Student: The target is an HTH luxR-type domain-containing protein from Bacillales.

Target sequence: MPHVQENSVRIVHHKGVHSVITQFATIHQLTNRESEIIGLIAMNGYSNKEIADHCNISEKTVKVHIDKIMVKAGTRSMRKLLATIICNSV

Starting minibinder: DERARLKFILELAKNIRDYDKDMLKDTIEEYKKEKKSKKKRKELREHIREIKESIKLDEEFIAIAEKLLQ

Here is the predicted structure of the unmutated complex.
């Protein structure tokens, strides 16, 4: 039980958010890099600078990717973009 | 637990607000440069309004969450 529950809790926590991001990426036809960036924001709470450092790209390039994600999702603020991703259940 | 979850959501909200503040700055600069197209100026004004509303909601949530975490 504890090892199954511990693995299930860790997997469910990461898997639940990952599944929502994967569905979002499929629905809106995100590239692999766009999906990675949304994952870093939604799962890790990364700022643009932290994303840039993690991905070894400039902050300007991060903004370009996020702009493309927003266009694909039909949203015009980061708040609205993430509300669609985060509000999966409850 | 609930407190740790609230701390994570608070940090995320601050990052969202900061992103939207930067986008607001860029969009206002774009509006100032657009002197010709009434349609584009209208679209930019509407976008600016949407971004400001998003920031207002995020700042309201941040204030509440910080009070709860005291």
């Amino acid at each position: 039980m504890p090892h199954v529950q511990e693995n299930s809790v860790r997997i469910v926590h990461h898997k639940g958010v990952h599944s929502v991001i994967t569905q979002f990426a499929t629905i809106h036809q995100l590239t692999n890099r766009e999906s990675e960036i949304i994952g870093l924001i939604a799962m890790n709470g990364y700022s643009n600078k932290e994303i840039a450092d993690h991905c070894n790209i400039s902050e300007k390039t991060v903004k370009v990717h996020i702009d493309k994600i927003m266009v694909k999702a039909g949203t015009r603020s980061m708040r609205k973009l993430l509300a669609t991703i985060i509000c999966n259940s409850v | 637990d609930e407190r740790a979850r609230l701390k994570f959501i608070l940090e995320l909200a601050k990052n969202i607000r900061d992103y939207d503040k930067d986008m607001l700055k860029d969009t206002i600069e774009e509006y100032k440069k657009e002197k010709k197209s009434k349609k584009k100026r209208k679209e930019l004004r509407e976008h600016i309004r949407e971004i400001k509303e998003s920031i207002k909601l995020d700042e309201e949530f941040i204030a509440i969450a910080e009070k709860l975490l005291q």

All structures and binding effects here are computed predictions, not measurements.

What does p.Asn15His do to the binder?

Tutor: The variant is predicted to bind far more weakly than the start, our reference until something beats it. Asn15, on the binder's first helix, hydrogen bonds to the backbone of target Gly45 and rests against Ser47. Histidine's ring may not fit there, though no reliable pose emerges to show this.

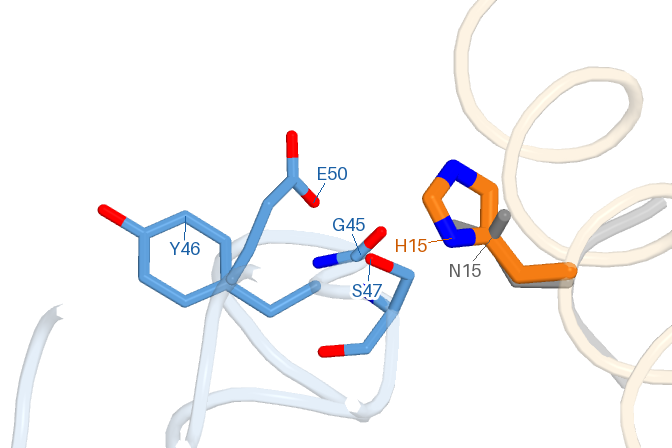
p.Asn15His overlaid on the reference pose near target Gly45 and Ser47, with the old side chain gray, the new orange and target residues blue. In every panel, a dashed line is a polar contact in that particular model; the text counts only contacts that most of the models share.

Student: And p.Leu57Ala, on the second helix?

Tutor: Predicted binding is about the same, so the reference stays. Both side chains touch target Arg79, suggesting that leucine's extra bulk adds little.

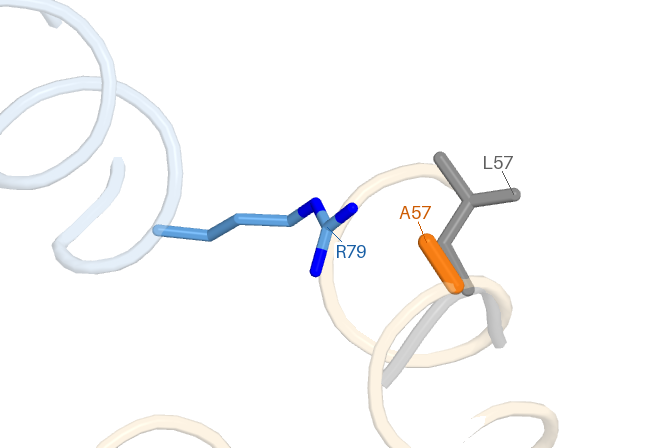
p.Leu57Ala beside target Arg79.

Student: What about p.Tyr19Val, on the first helix?

Tutor: This is expected to be a much weaker binder. Tyr19 lies against target Asn48, Ile66, Met70 and Met78 and hydrogen bonds to Asp67. The variant cannot be placed confidently; valine is probably too short to cover this largely hydrophobic patch.

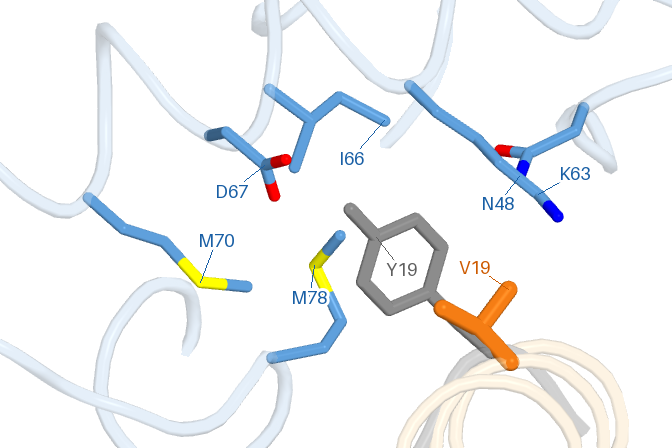
p.Tyr19Val overlaid on the reference pose near target Ile66, Asp67, Met70 and Met78.

Student: How does p.His47Asn fare, on the second helix?

Tutor: It is predicted to bind about as tightly, and is not kept. Asparagine still touches target Arg76 but loses histidine's hydrogen bond to that residue's backbone. Binder Glu50 also loses its salt bridge to Arg76, while binder Met23 and Thr27 gain contacts there, perhaps compensating.

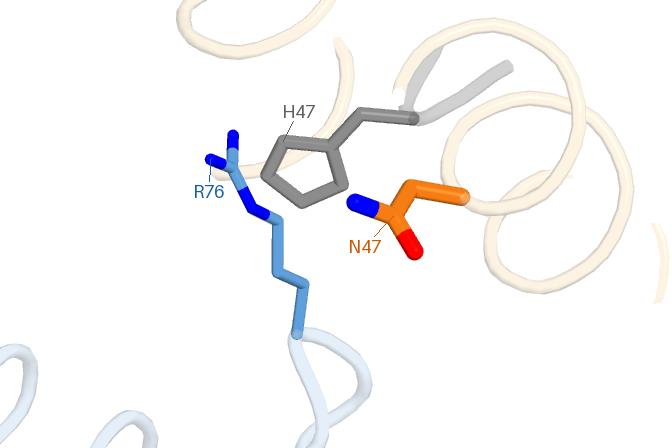
p.His47Asn beside target Arg76.

Student: What happens with p.Asn15Met?

Tutor: A far weaker binder is expected, with no dependable pose. Methionine's side chain cannot donate a hydrogen bond to target Gly45. Histidine can in principle, so asparagine's size and geometry probably matter as well.

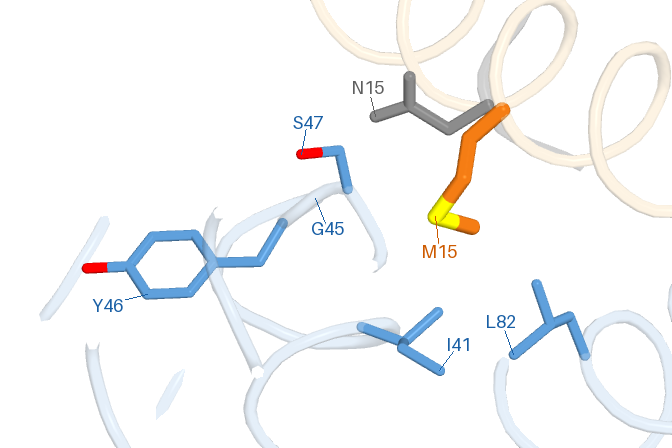
p.Asn15Met near target Ile41, Gly45 and Ser47.

Student: And p.Glu50Asn, on the binder's second helix?

Tutor: It is predicted to bind more weakly. Short, neutral asparagine cannot replace glutamate's salt bridge to target Arg76. That may be the cause, but the variant's placement is uncertain.

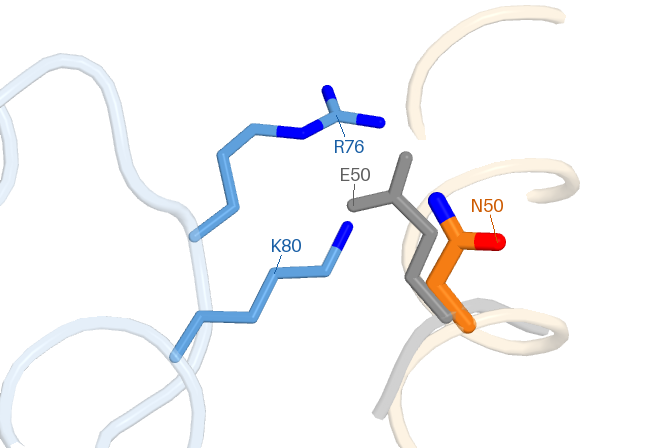
p.Glu50Asn overlaid on the reference pose near target Arg76 and Lys80.

Student: What does p.Tyr19Asp give?

Tutor: The design is expected to be a weaker binder, and has no trustworthy pose. Losing the ring and bringing a charge toward target Ile66, Met70 and Met78 are both plausibly costly.

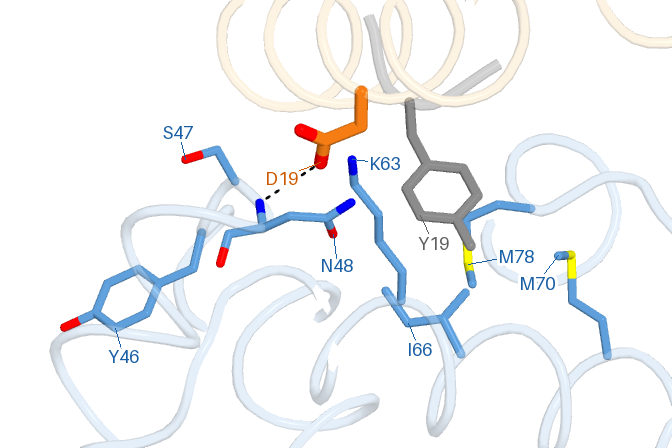
p.Tyr19Asp near target Ile66, Met70 and Met78.

Student: And p.Tyr19Asn?

Tutor: This too is predicted to bind more weakly, again without a reliable placement. Asparagine is neutral, so the shared problem at this position seems to be the loss of tyrosine's broad packing surface.

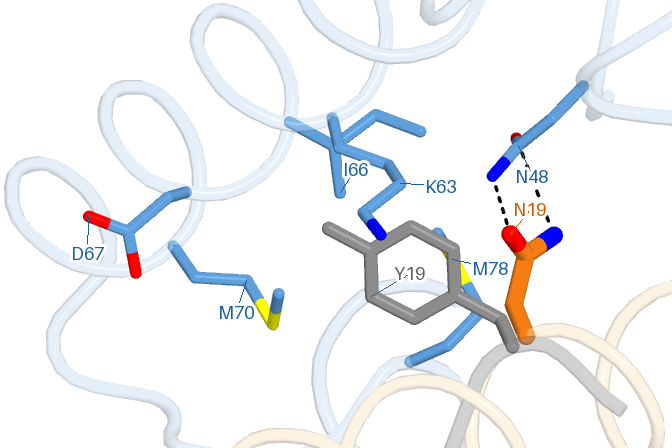
p.Tyr19Asn near target Asn48, Ile66 and Met78.

Student: What about p.Glu11Arg, on the first helix?

Tutor: It is predicted to bind more tightly and becomes the reference. Glu11 has no steady target contact, whereas arginine hydrogen bonds to the backbone of target Gly45 and forms a salt bridge with the target's own Glu50. A long, positive side chain appears to suit this acidic spot.

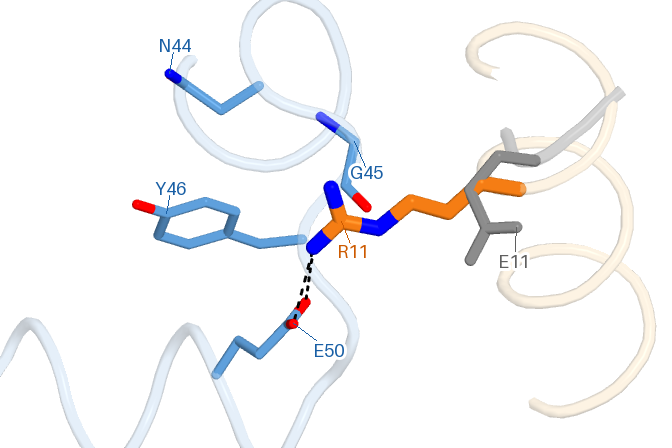
p.Glu11Arg near target Gly45 and Glu50.

Student: How does p.Tyr19Val do on this reference?

Tutor: A weaker binder is expected. Here Tyr19 contacts target Asn48, Ile66, Met70 and Met78, while valine reaches only Met78. Tyrosine is preferred even without its hydrogen bond to target Asp67, absent in this reference, which again points to packing.

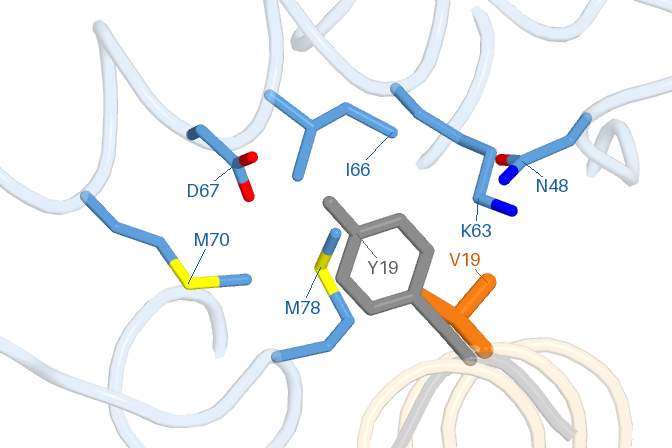
p.Tyr19Val near target Asn48, Ile66, Met70 and Met78.

Student: And p.Ile16Phe, also on the first helix?

Tutor: The variant is predicted to bind more weakly. Ile16 sits against target Met78, Arg79 and Leu82; phenylalanine trades Arg79 for Ile41. Binder Asp20 loses its hydrogen bond to the Arg79 backbone, and binder Ser54 its packing there, so the ring may be crowding its neighbours.

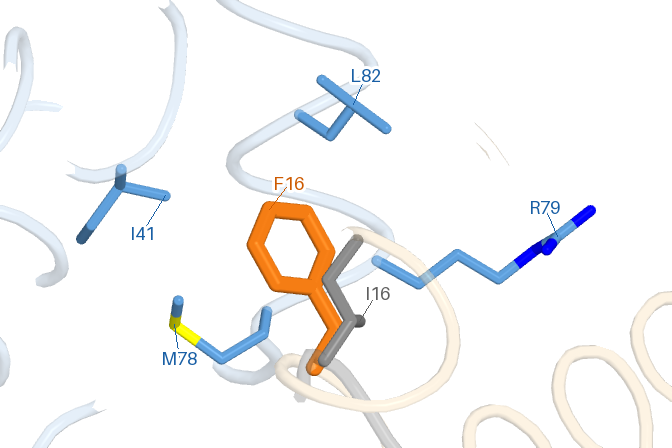
p.Ile16Phe among target Ile41, Met78, Arg79 and Leu82.

Student: What comes of p.Ile51Leu, on the second helix?

Tutor: This is expected to be a much stronger binder, and it becomes the reference, retaining Arg11. Isoleucine only grazes target Arg76, while leucine settles against Ser77. Branching farther from the backbone may fit better. Still, binder Met23, Ser54 and Asp58 each lose an interaction, so the contacts do not explain the size of the gain.

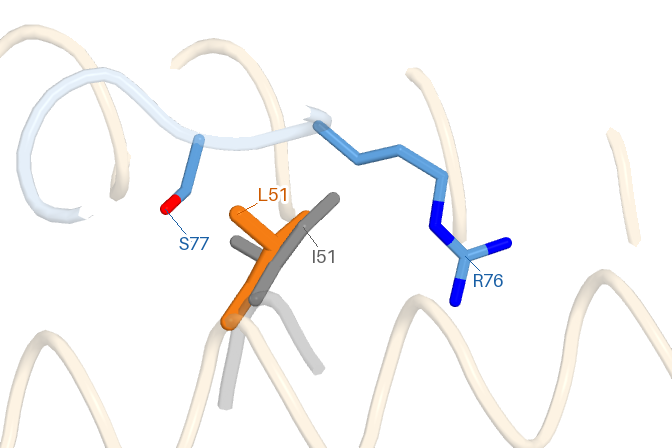
p.Ile51Leu beside target Arg76 and Ser77.

Student: And p.Met23Asp, on the first helix?

Tutor: It is predicted to bind far more weakly. In this reference Met23 leans on target Met70, whereas aspartate merely brushes Lys63 and Arg76. Binder Leu12, Tyr19 and Asp20 also lose some packing. A short, charged group seems a poor partner for the target's nonpolar methionine.

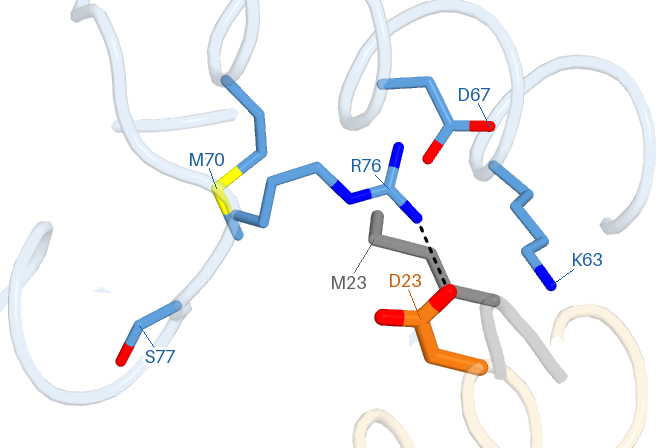
p.Met23Asp near target Lys63, Met70 and Arg76.

Student: What does p.Ile16Ala do?

Tutor: The design is predicted to bind more tightly, so Ala16 joins Arg11 and Leu51 in the reference. Alanine touches only target Met78, giving up Arg79 and Leu82. However, binder Ser54 regains its hydrogen bond to target Ser77, and binder Arg11 and Asp58 gain packing against target Gly45 and Arg79, respectively. Together with the phenylalanine trial, this suggests that a small residue lets the surrounding interface seat better.

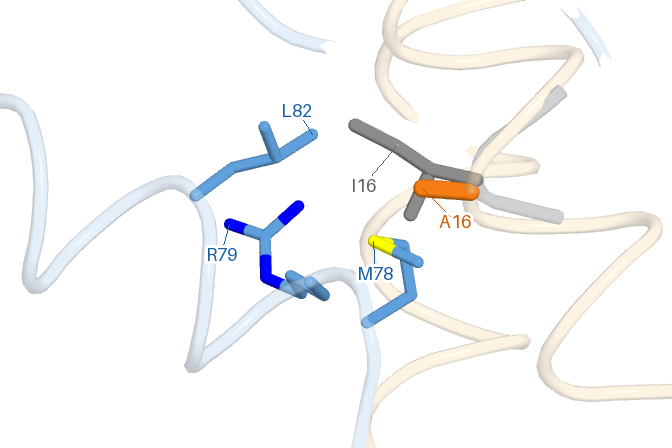
p.Ile16Ala near target Met78, Arg79 and Leu82.

Student: How about p.Met23Trp?

Tutor: Expected binding is essentially unchanged, and methionine stays. Tryptophan keeps the contact with target Met70 and adds Arg76 and Ser77, but binder Tyr19 loses Met70 and binder Asp26 loses its salt bridge to target Lys63. The gains and losses may cancel.

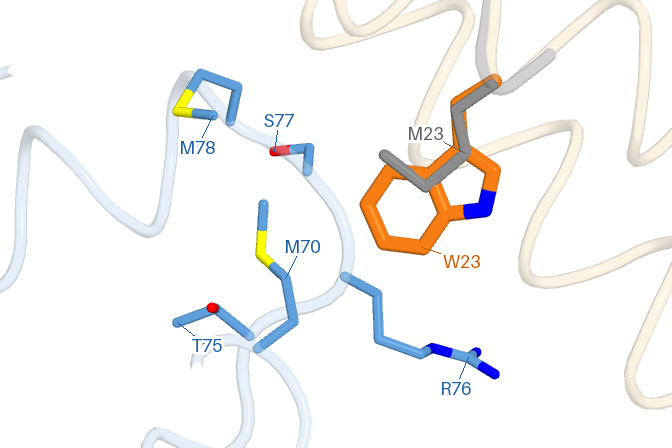
p.Met23Trp near target Met70, Arg76 and Ser77.

Student: And p.Ser54Trp, on the second helix?

Tutor: A much weaker binder is expected. Serine hydrogen bonds to target Ser77 and touches Arg79. Tryptophan contacts both, plus Lys80, but the hydrogen bond disappears and binder Leu57 comes off Arg79. This polar site probably has little room for a large ring.

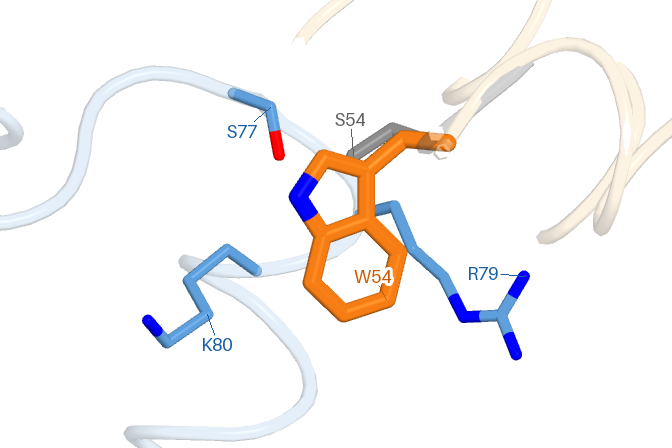
p.Ser54Trp beside target Ser77, Arg79 and Lys80.

Student: What happens with p.His47Ile?

Tutor: It is predicted to bind more weakly. Isoleucine still touches target Arg76, but the backbone hydrogen bond and binder Glu50's salt bridge are lost. Asparagine loses those too without penalty, on an earlier reference, so they are not a full explanation. Here binder Tyr19 also parts from target Asn48, and binder Met23 from target Met70, which may make the difference.

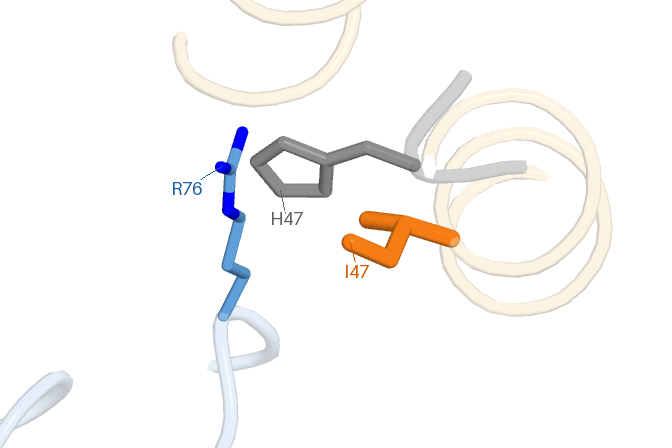
p.His47Ile beside target Arg76.

Student: Which design comes out best overall?

Tutor: The one carrying p.Glu11Arg, p.Ile16Ala and p.Ile51Leu. It is predicted to bind far more tightly than the start, with a confidently modelled interface.

Its sequence: DERARLKFILRLAKNARDYDKDMLKDTIEEYKKEKKSKKKRKELREHIRELKESIKLDEEFIAIAEKLLQ

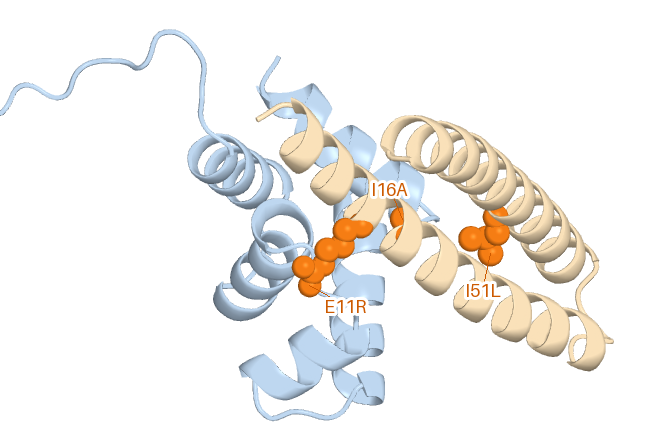
The whole final complex, with the target pale blue, the binder pale orange and side chains that differ from the start as orange spheres.

Student: So what does this target want from a binder?

Tutor: On the binder's first helix, the predictions favor tyrosine's ring at 19 over target Ile66, Met70 and Met78, and a sizeable nonpolar residue at 23 beside Met70. They favor asparagine at 15 and arginine at 11 for the target's Gly45 backbone, with arginine also pairing with target Glu50, and a small residue at 16. Binder Phe8, Asp20, Asp22 and Asp26 add packing, hydrogen bonds or salt bridges, though no trial tests them.

On the second helix, they favor leucine at 51 and small, polar serine at 54 against target Ser77, with glutamate at 50 and histidine at 47 facing target Arg76. Asparagine at 47 and alanine at 57 appear tolerated.

The predictions argue against bulky rings at binder positions 16 and 54, aspartate at 23, isoleucine at 47, shrinking Tyr19 and replacing Asn15. Touching more of the target is no guarantee of tighter predicted binding, because a side chain must also leave room for its neighbours' contacts.